Biochemist: This site on a VRR-NUC domain-containing protein mixes greasy leucines and tryptophans with polar groups along its helices, while the neighbouring loops carry prolines and acids. How does an antibody Fv cover the grease without stranding those polar groups?

The target sequence is: MTPLAPRCTHKKSNTAGQGSESQEQQALFAWWALAGPKLCPDRPAPVMYAIPNGGRRDAITGARLKAEGVLAGVPDIFLAVPAHGYAGLYIELKRRNGGRVSPAQKLVMQRLRSHGYACTVCHGCEAAINAIQSYLLWGEVFDGD

The starting heavy and light variable domains are: VH: QVQLQQSGAELVKPGASVKLSCKASGYTFTDYRMYWVKQRPGQGLEWIGEIQTGTGYANFNEKFKSKATLTVDKSSSTAYMQLSSLTSEDSAVYYCTRVSKNSYWGQGTLVTVSA VL: DIQMTQSPASLSVSVGETVTITCRASENIYNQLAWYQQKQGKSPQLLVYAANHLADGVPSRFSGSGSGTQYSLKINSLQSEDFGSYYCQHLFISSSTFGGGTKLEIK

Computed backbone of the complex, before any changes:
Amino acid sequence: MTPLAPRCTHKKSNTAGQGSESQEQQALFAWWALAGPKLCPDRPAPVMYAIPNGGRRDAITGARLKAEGVLAGVPDIFLAVPAHGYAGLYIELKRRNGGRVSPAQKLVMQRLRSHGYACTVCHGCEAAINAIQSYLLWGEVFDGD
Amino acid sequence: QVQLQQSGAELVKPGASVKLSCKASGYTFTDYRMYWVKQRPGQGLEWIGEIQTGTGYANFNEKFKSKATLTVDKSSSTAYMQLSSLTSEDSAVYYCTRVSKNSYWGQGTLVTVSA
Amino acid sequence: DIQMTQSPASLSVSVGETVTITCRASENIYNQLAWYQQKQGKSPQLLVYAANHLADGVPSRFSGSGSGTQYSLKINSLQSEDFGSYYCQHLFISSSTFGGGTKLEIK
Repeated sequence: MTPLAPRCTHKKSNTAGQGSESQEQQALFAWWALAGPKLCPDRPAPVMYAIPNGGRRDAITGARLKAEGVLAGVPDIFLAVPAHGYAGLYIELKRRNGGRVSPAQKLVMQRLRSHGYACTVCHGCEAAINAIQSYLLWGEVFDGD
Repeated sequence: QVQLQQSGAELVKPGASVKLSCKASGYTFTDYRMYWVKQRPGQGLEWIGEIQTGTGYANFNEKFKSKATLTVDKSSSTAYMQLSSLTSEDSAVYYCTRVSKNSYWGQGTLVTVSA
Repeated sequence: DIQMTQSPASLSVSVGETVTITCRASENIYNQLAWYQQKQGKSPQLLVYAANHLADGVPSRFSGSGSGTQYSLKINSLQSEDFGSYYCQHLFISSSTFGGGTKLEIK
């Protein structure tokens, strides 16, 4: 029996979308936990993971993360599944309404593309689901500017 | 130029098996899944299944799980479909197709099952 | 498995007219739907992928639209070479389903 495709669901925030990027990312990974094995059935668990982008609590924490190799502008998520000649898919996840790609993010993504990675910007979990499926099925990579 | 060249027409008896081939050229064979599609005369398209060409893992439409077996030979860039226990219901054209935004289809292989 | 309901089953129209063919999926398919054209005696050819992206070489009079469970193929200003059969297809990595088809005939 094929299970129902999971939906992007998350608790509604009482503040104007504060934390909504985190909620979208949590919903995406909940979806992936159920859908990922079906999208790549020939492997034990296919790998998708979040990339810490240097949340700064204070100057000491920020300096330590930079010294540990955190690179500003790296997309939030990497799908470590090669497809259609790409070595994998990087996803920059933004909230559904708003969020812009910074110049640093654009530069890092262009460098990643030059090395054979796909990169996309997604506004919300459903956009990311569409992007992952389109990457895996069609080799289509949507530029989310 | 991407090409999917399928094997020639088959005339077979009920109860027999047949193995159809689909040879790919012009691209990296293991980068794309291969789908197989059935079309009976005057009828629509039916998805039989797909094979992940890099690993050999196949997934099937439930209707065809006991009918079809999918395999690949990576060294020759060739996908195969074996159809078993043939009946008149299996008389059809069978296509292979590479799934991507630049879709390519084989020319089809006619299988005729006749006593 | 996802059910795909394609309509109409056949359609009789004149050159120059505009045609819309629809497919309904039994559940959200996240725009993972393709449209194909098949002329008699030939292999199918991809027209649209991912619901609304035109395949290379396909004339701009073809367009796809829709989301969720409802999808459409539109053909503006039909040409004589556009007559034939049309199929939608839902694709998921582990499964796929074709719609029943639409035969587009000269009126």

Structural biologist: Every structure and outcome here is computed, with binding judged from predicted complexes rather than measured. Numbering runs sequentially along each chain, not by an antibody scheme. Each step edits the parent, the best design so far.

Biochemist: The first step pairs heavy p.Lys101Tyr, in CDR-H3, with light p.Gln32Tyr, in CDR-L1. What happens?

Structural biologist: Predicted binding is much weaker. In the parent, heavy Lys101 forms a salt bridge with target Glu140 and a backbone hydrogen bond with target Trp138. Light Gln32 hydrogen-bonds to target Ser134 and Trp138 and rests against Gln133 and Leu137. The variant has no reliable pose, and either tyrosine could be responsible.

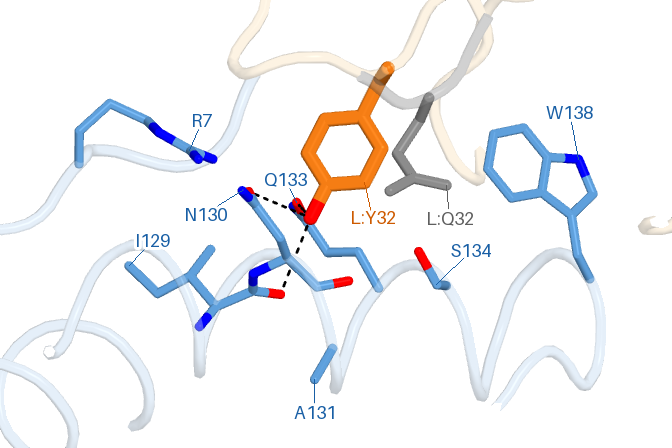
Light p.Gln32Tyr near target Gln133, Ser134 and Trp138, with the old side chain gray, the new one orange and target residues blue. Only one of the repeated predictions is pictured each time, with dashes for its possible hydrogen bonds; the text counts only contacts that most of the models share.

Biochemist: What about light p.Gln32Arg with light p.Tyr49Arg, a framework edit?

Structural biologist: The pair ranks far lower. Light Tyr49 normally lies against target Trp138 and Glu140, hydrogen-bonding to the latter. Arginine might seem a natural partner for that acid, but the model finds no convincing arrangement, and the two edits cannot be separated here.

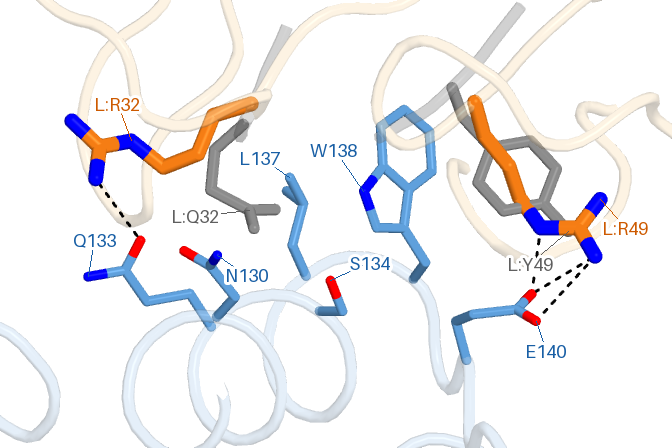
Light p.Gln32Arg and p.Tyr49Arg with target Gln133, Ser134, Trp138 and Glu140.

Biochemist: And light p.Phe92Lys, in CDR-L3?

Structural biologist: Computed binding goes down. The phenylalanine leans on target Gln133, whereas with lysine the docking is uncertain. A flexible, charged chain is probably a poor substitute for a flat ring there.

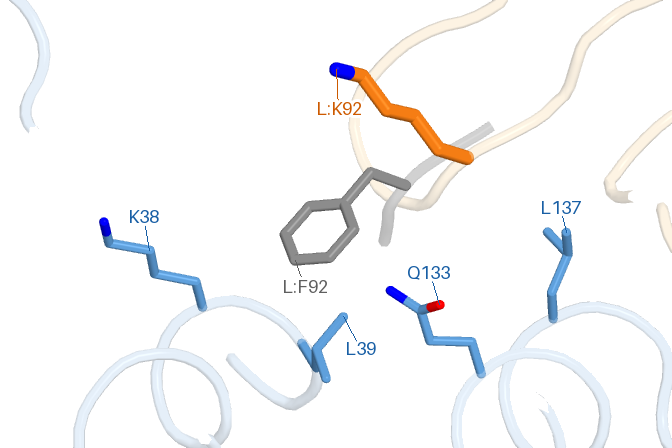
Light p.Phe92Lys with target Lys38, Leu39, Gln133 and Leu137.

Biochemist: How does light p.Tyr49Asp fare?

Structural biologist: It is predicted to be very harmful. No dependable pose emerges, but I infer two costs: aspartate removes the ring covering target Trp138, and it brings negative charge near target Glu140, formerly a hydrogen-bond partner.

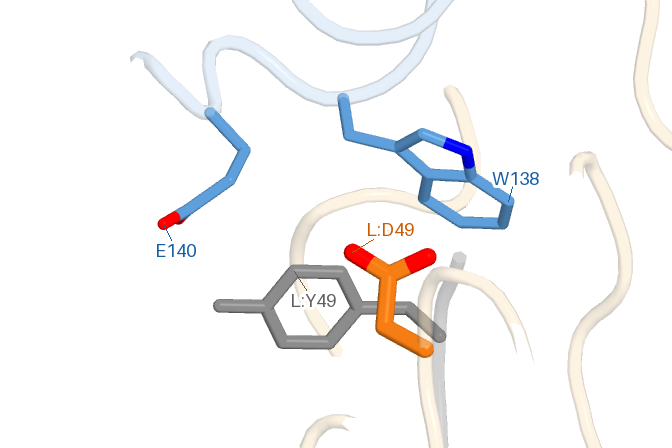
Light p.Tyr49Asp laid onto the parent's pose, with target Trp138 and Glu140.

Biochemist: Next comes heavy p.Lys101Trp.

Structural biologist: Predicted binding is far weaker, and the complex no longer settles into a clear pose. Tryptophan, like the earlier tyrosine, is bulky and cannot form a salt bridge with target Glu140. This single edit suggests that the lysine's charge or slim shape matters.

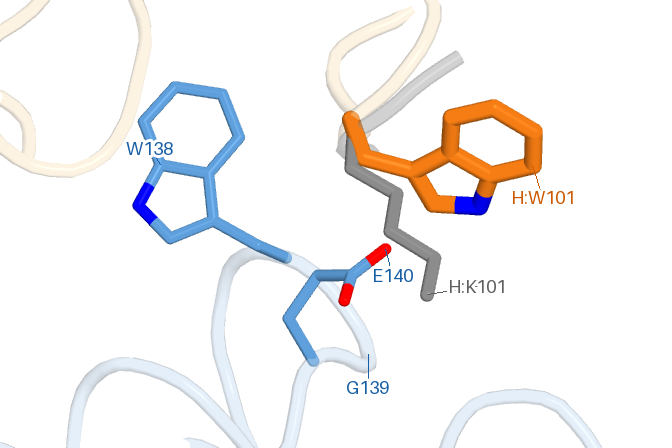
Heavy p.Lys101Trp beside target Trp138, Gly139 and Glu140.

Biochemist: What of heavy p.Asp31Ala in CDR-H1 together with heavy p.Tyr57His in CDR-H2?

Structural biologist: The ranking is essentially unchanged, so the parent stays. Heavy Asp31 makes a backbone hydrogen bond with target His84, while alanine holds no consistent contact. Heavy His57 sits against target Pro41, which the tyrosine only grazes. Both changes may be minor, or they may cancel.

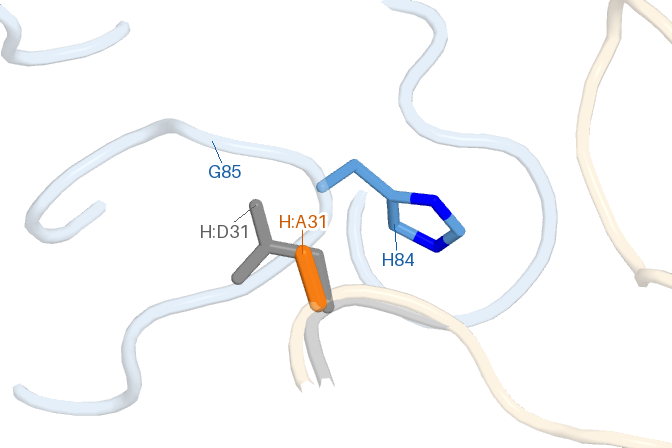
Heavy p.Asp31Ala near target His84 and Gly85.

Biochemist: And light p.Leu91Trp, in CDR-L3?

Structural biologist: That ranks lower. The leucine nestles against target Trp138, and its replacement leaves the pose unresolved. Perhaps the space suits a medium hydrophobic side chain but cannot hold an indole.

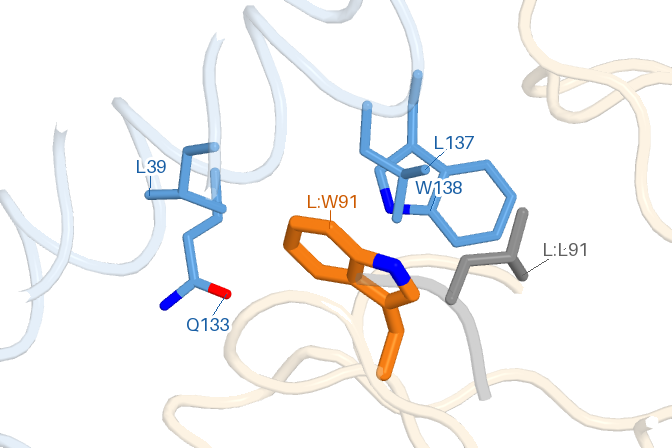
Light p.Leu91Trp with target Leu39, Gln133, Leu137 and Trp138.

Biochemist: What does light p.Phe92Leu do?

Structural biologist: Computed binding drops, again without a trustworthy structure. Leucine is hydrophobic but lacks the broad face that phenylalanine offers target Gln133. Taken with the lysine result, this points toward a need for the ring.

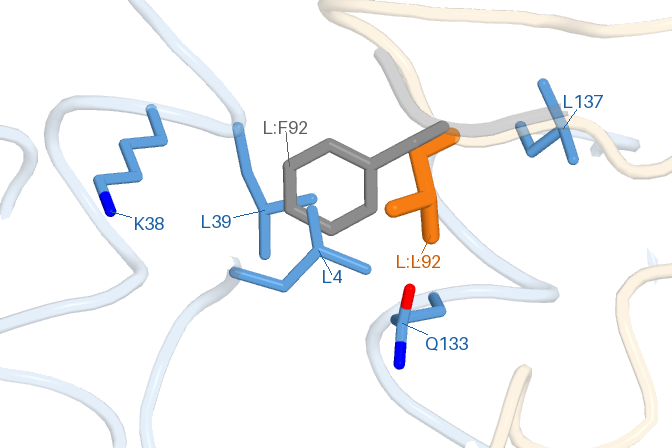
Light p.Phe92Leu with target Leu39, Gln133 and Leu137.

Biochemist: And light p.Gln32Arg by itself?

Structural biologist: Predicted binding is much weaker, so this edit could account for the earlier double-arginine result, leaving light p.Tyr49Arg unjudged. The pose is uncertain, but a long, charged side chain probably fits badly where glutamine sits against target Gln133, Leu137 and Trp138.

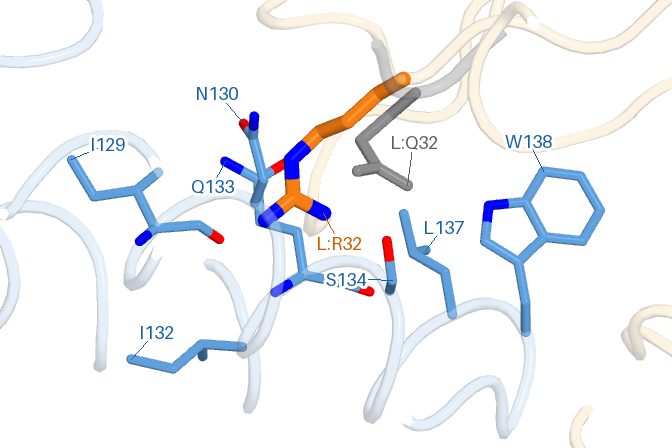
Light p.Gln32Arg laid onto the parent's pose, with target Gln133, Ser134, Leu137 and Trp138.

Biochemist: How about heavy p.Gln52Arg, in CDR-H2?

Structural biologist: Computed binding goes up, and this becomes the parent. Glutamine simply rests on target Pro41. Arginine keeps that contact, reaches target Asp42 to form a salt bridge, and hydrogen-bonds to the backbone of target Leu39, a bond that heavy Arg33 gives up. The new charge pair is the likeliest benefit.

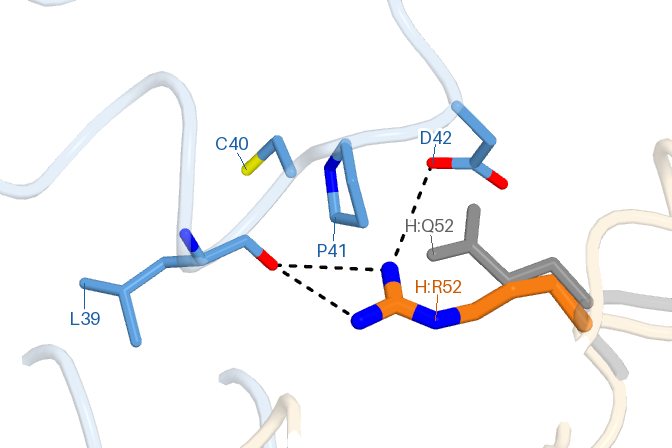
Heavy p.Gln52Arg along target Leu39, Cys40, Pro41 and Asp42.

Biochemist: Now light p.His53Phe, in CDR-L2.

Structural biologist: The edit is predicted to be harmful. Both rings lie against target Phe142. Elsewhere, light Phe92 loses a contact it has with target Ala5 in this parent, but the contacts offer no clear explanation.

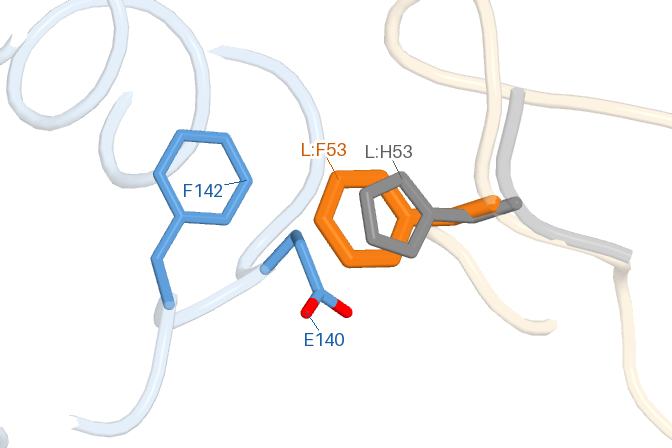
Light p.His53Phe near target Glu140 and Phe142.

Biochemist: What comes of light p.Ile93Ser, in CDR-L3?

Structural biologist: Predicted binding holds about level, and the parent is retained. Isoleucine touches target Leu39, Leu136 and Leu137, whereas serine only brushes target Leu4 and Lys38. Heavy Arg52 loses its hydrogen bond to the target Leu39 backbone, and light Tyr30 loses its hold on target Pro6 and Ile129. The contacts do not explain why this costs so little.

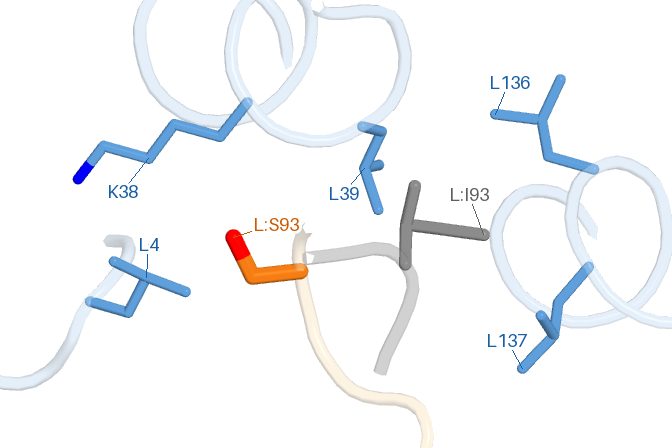
Light p.Ile93Ser with target Leu4, Lys38, Leu39, Leu136 and Leu137.

Biochemist: And heavy p.Val99Ile, in CDR-H3, combined with light p.Ile93Leu?

Structural biologist: Together they rank higher, and both carry forward. Heavy Val99 contacts target Leu137 in this parent, and the larger isoleucine reaches Trp138 too. Light Leu93 keeps target Leu39 but trades Leu136 and Leu137 for Ala5, Pro6, Ala35 and Lys38. A better hydrophobic fit is plausible, though neither edit can take the credit alone.

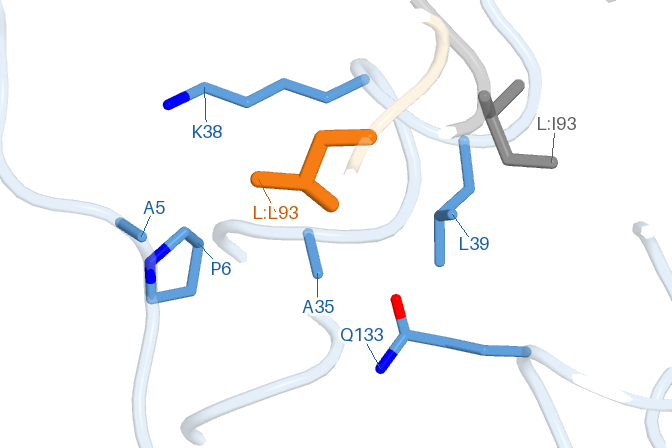
Light p.Ile93Leu, with the old binder laid onto the new pose, near target Ala5, Pro6, Ala35, Lys38 and Leu39.

Biochemist: What about light p.Phe92Tyr?

Structural biologist: Predicted binding is stronger, giving a new parent. The ring stays on target Gln133, no longer touching Ala5, and the tyrosine hydrogen-bonds to target Trp31 and the Pro6 backbone. Light Gln32 also gains a bond to the target Asn130 backbone, and light Leu93 bonds through its own backbone to target Gln133, while heavy Lys101 loses its backbone bond with target Trp138. Unlike lysine or leucine, tyrosine preserves the ring, and its hydroxyl appears to find ready partners.

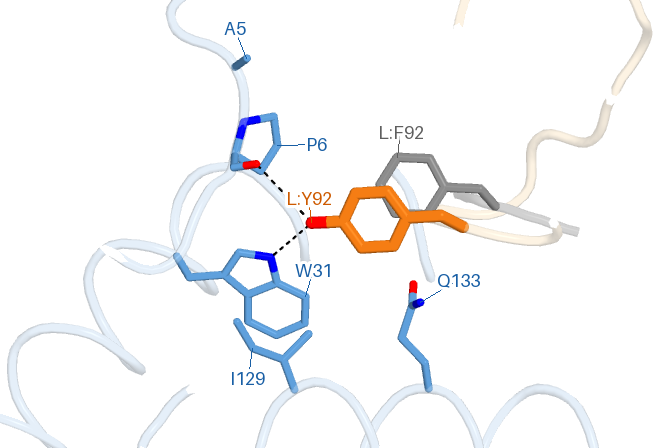
Light p.Phe92Tyr with target Ala5, Pro6, Trp31 and Gln133.

Biochemist: And light p.Gln32Met?

Structural biologist: Computed binding rises, so the edit is kept. Glutamine's hydrogen bonds to target Asn130, Ser134 and Trp138 give way to methionine packing against Gln133, Leu137 and Trp138. The backbones of light Tyr30 and Asn31 now bond to target Asn130, and light Ala50 replaces light Ala34 against target Trp138. Those glutamine bonds seem dispensable. A slender, uncharged chain may be what fits, consistent with the lower-ranked arginine and tyrosine variants of the starting design.

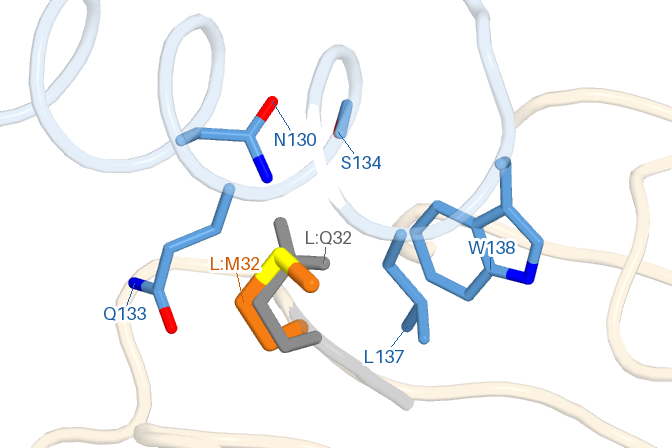
Light p.Gln32Met with target Asn130, Gln133, Ser134, Leu137 and Trp138.

Biochemist: How does heavy p.Arg52Pro fare?

Structural biologist: It ranks lower, and arginine stays. Proline touches target Pro41 but loses the Asp42 salt bridge and the Leu39 backbone bond. Heavy Arg33 reclaims that bond and shifts from target Leu137 to Pro41, and heavy Lys101 gains contact with target Trp138. However, heavy Thr55 loses its hydrogen bond to target Asp42, and heavy Tyr57 leaves target Pro41. As with glutamine here, the missing charge pair probably matters.

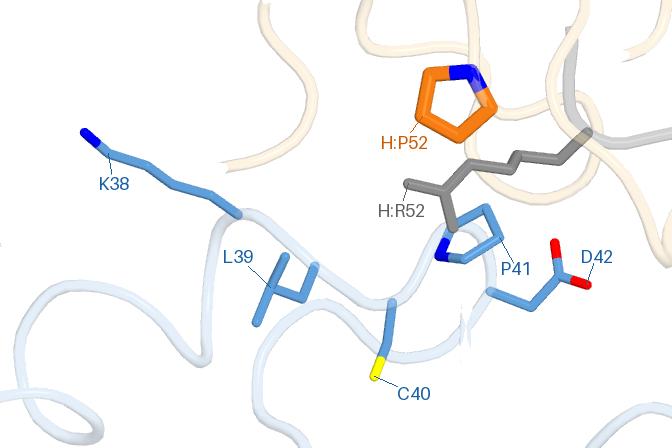
Heavy p.Arg52Pro along target Leu39, Cys40, Pro41 and Asp42.

Biochemist: Which design comes out on top?

Structural biologist: The one carrying heavy p.Gln52Arg and p.Val99Ile with light p.Gln32Met, p.Phe92Tyr and p.Ile93Leu. Its predicted binding is far stronger than the starting design's, and its interface is modelled with confidence.

Its sequences are: VH: QVQLQQSGAELVKPGASVKLSCKASGYTFTDYRMYWVKQRPGQGLEWIGEIRTGTGYANFNEKFKSKATLTVDKSSSTAYMQLSSLTSEDSAVYYCTRISKNSYWGQGTLVTVSA VL: DIQMTQSPASLSVSVGETVTITCRASENIYNMLAWYQQKQGKSPQLLVYAANHLADGVPSRFSGSGSGTQYSLKINSLQSEDFGSYYCQHLYLSSSTFGGGTKLEIK

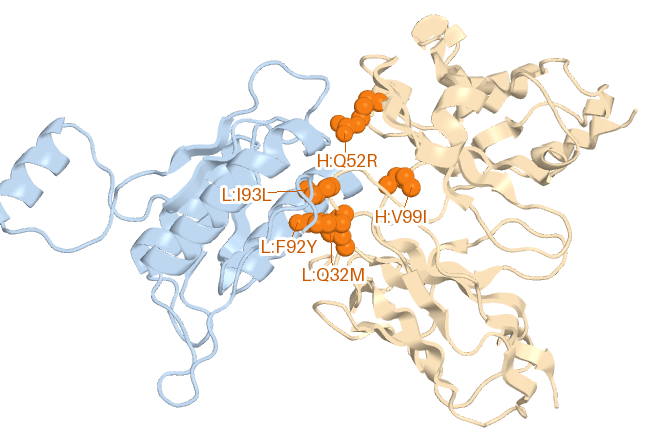
The whole final complex, with the target pale blue, the binder pale orange and side chains that differ from the start as orange spheres.

Biochemist: So what does this target want from a binder?

Structural biologist: The predictions favor a hydrophobic centre flanked by matched charges. Target Leu137 and Trp138 are covered by medium-sized nonpolar side chains: light Met32, light Leu91 and heavy Ile99. On the flanks, heavy Arg52 pairs with target Asp42, and heavy Lys101 with target Glu140. Tyrosine suits light 49 and 92, where a ring can pack while its hydroxyl finds a partner, and histidine is preferred to phenylalanine at light 53. Light Tyr30 also lies along target Cys8, Glu126 and Ile129, though it goes untested, and light 93 looks comparatively tolerant.

The predictions disfavor arginine at light 32, aspartate at light 49, tryptophan at light 91 or heavy 101, proline at heavy 52, and giving up the ring at light 92. Added charge looks useful where an opposite charge is within reach, and added bulk only where there is room.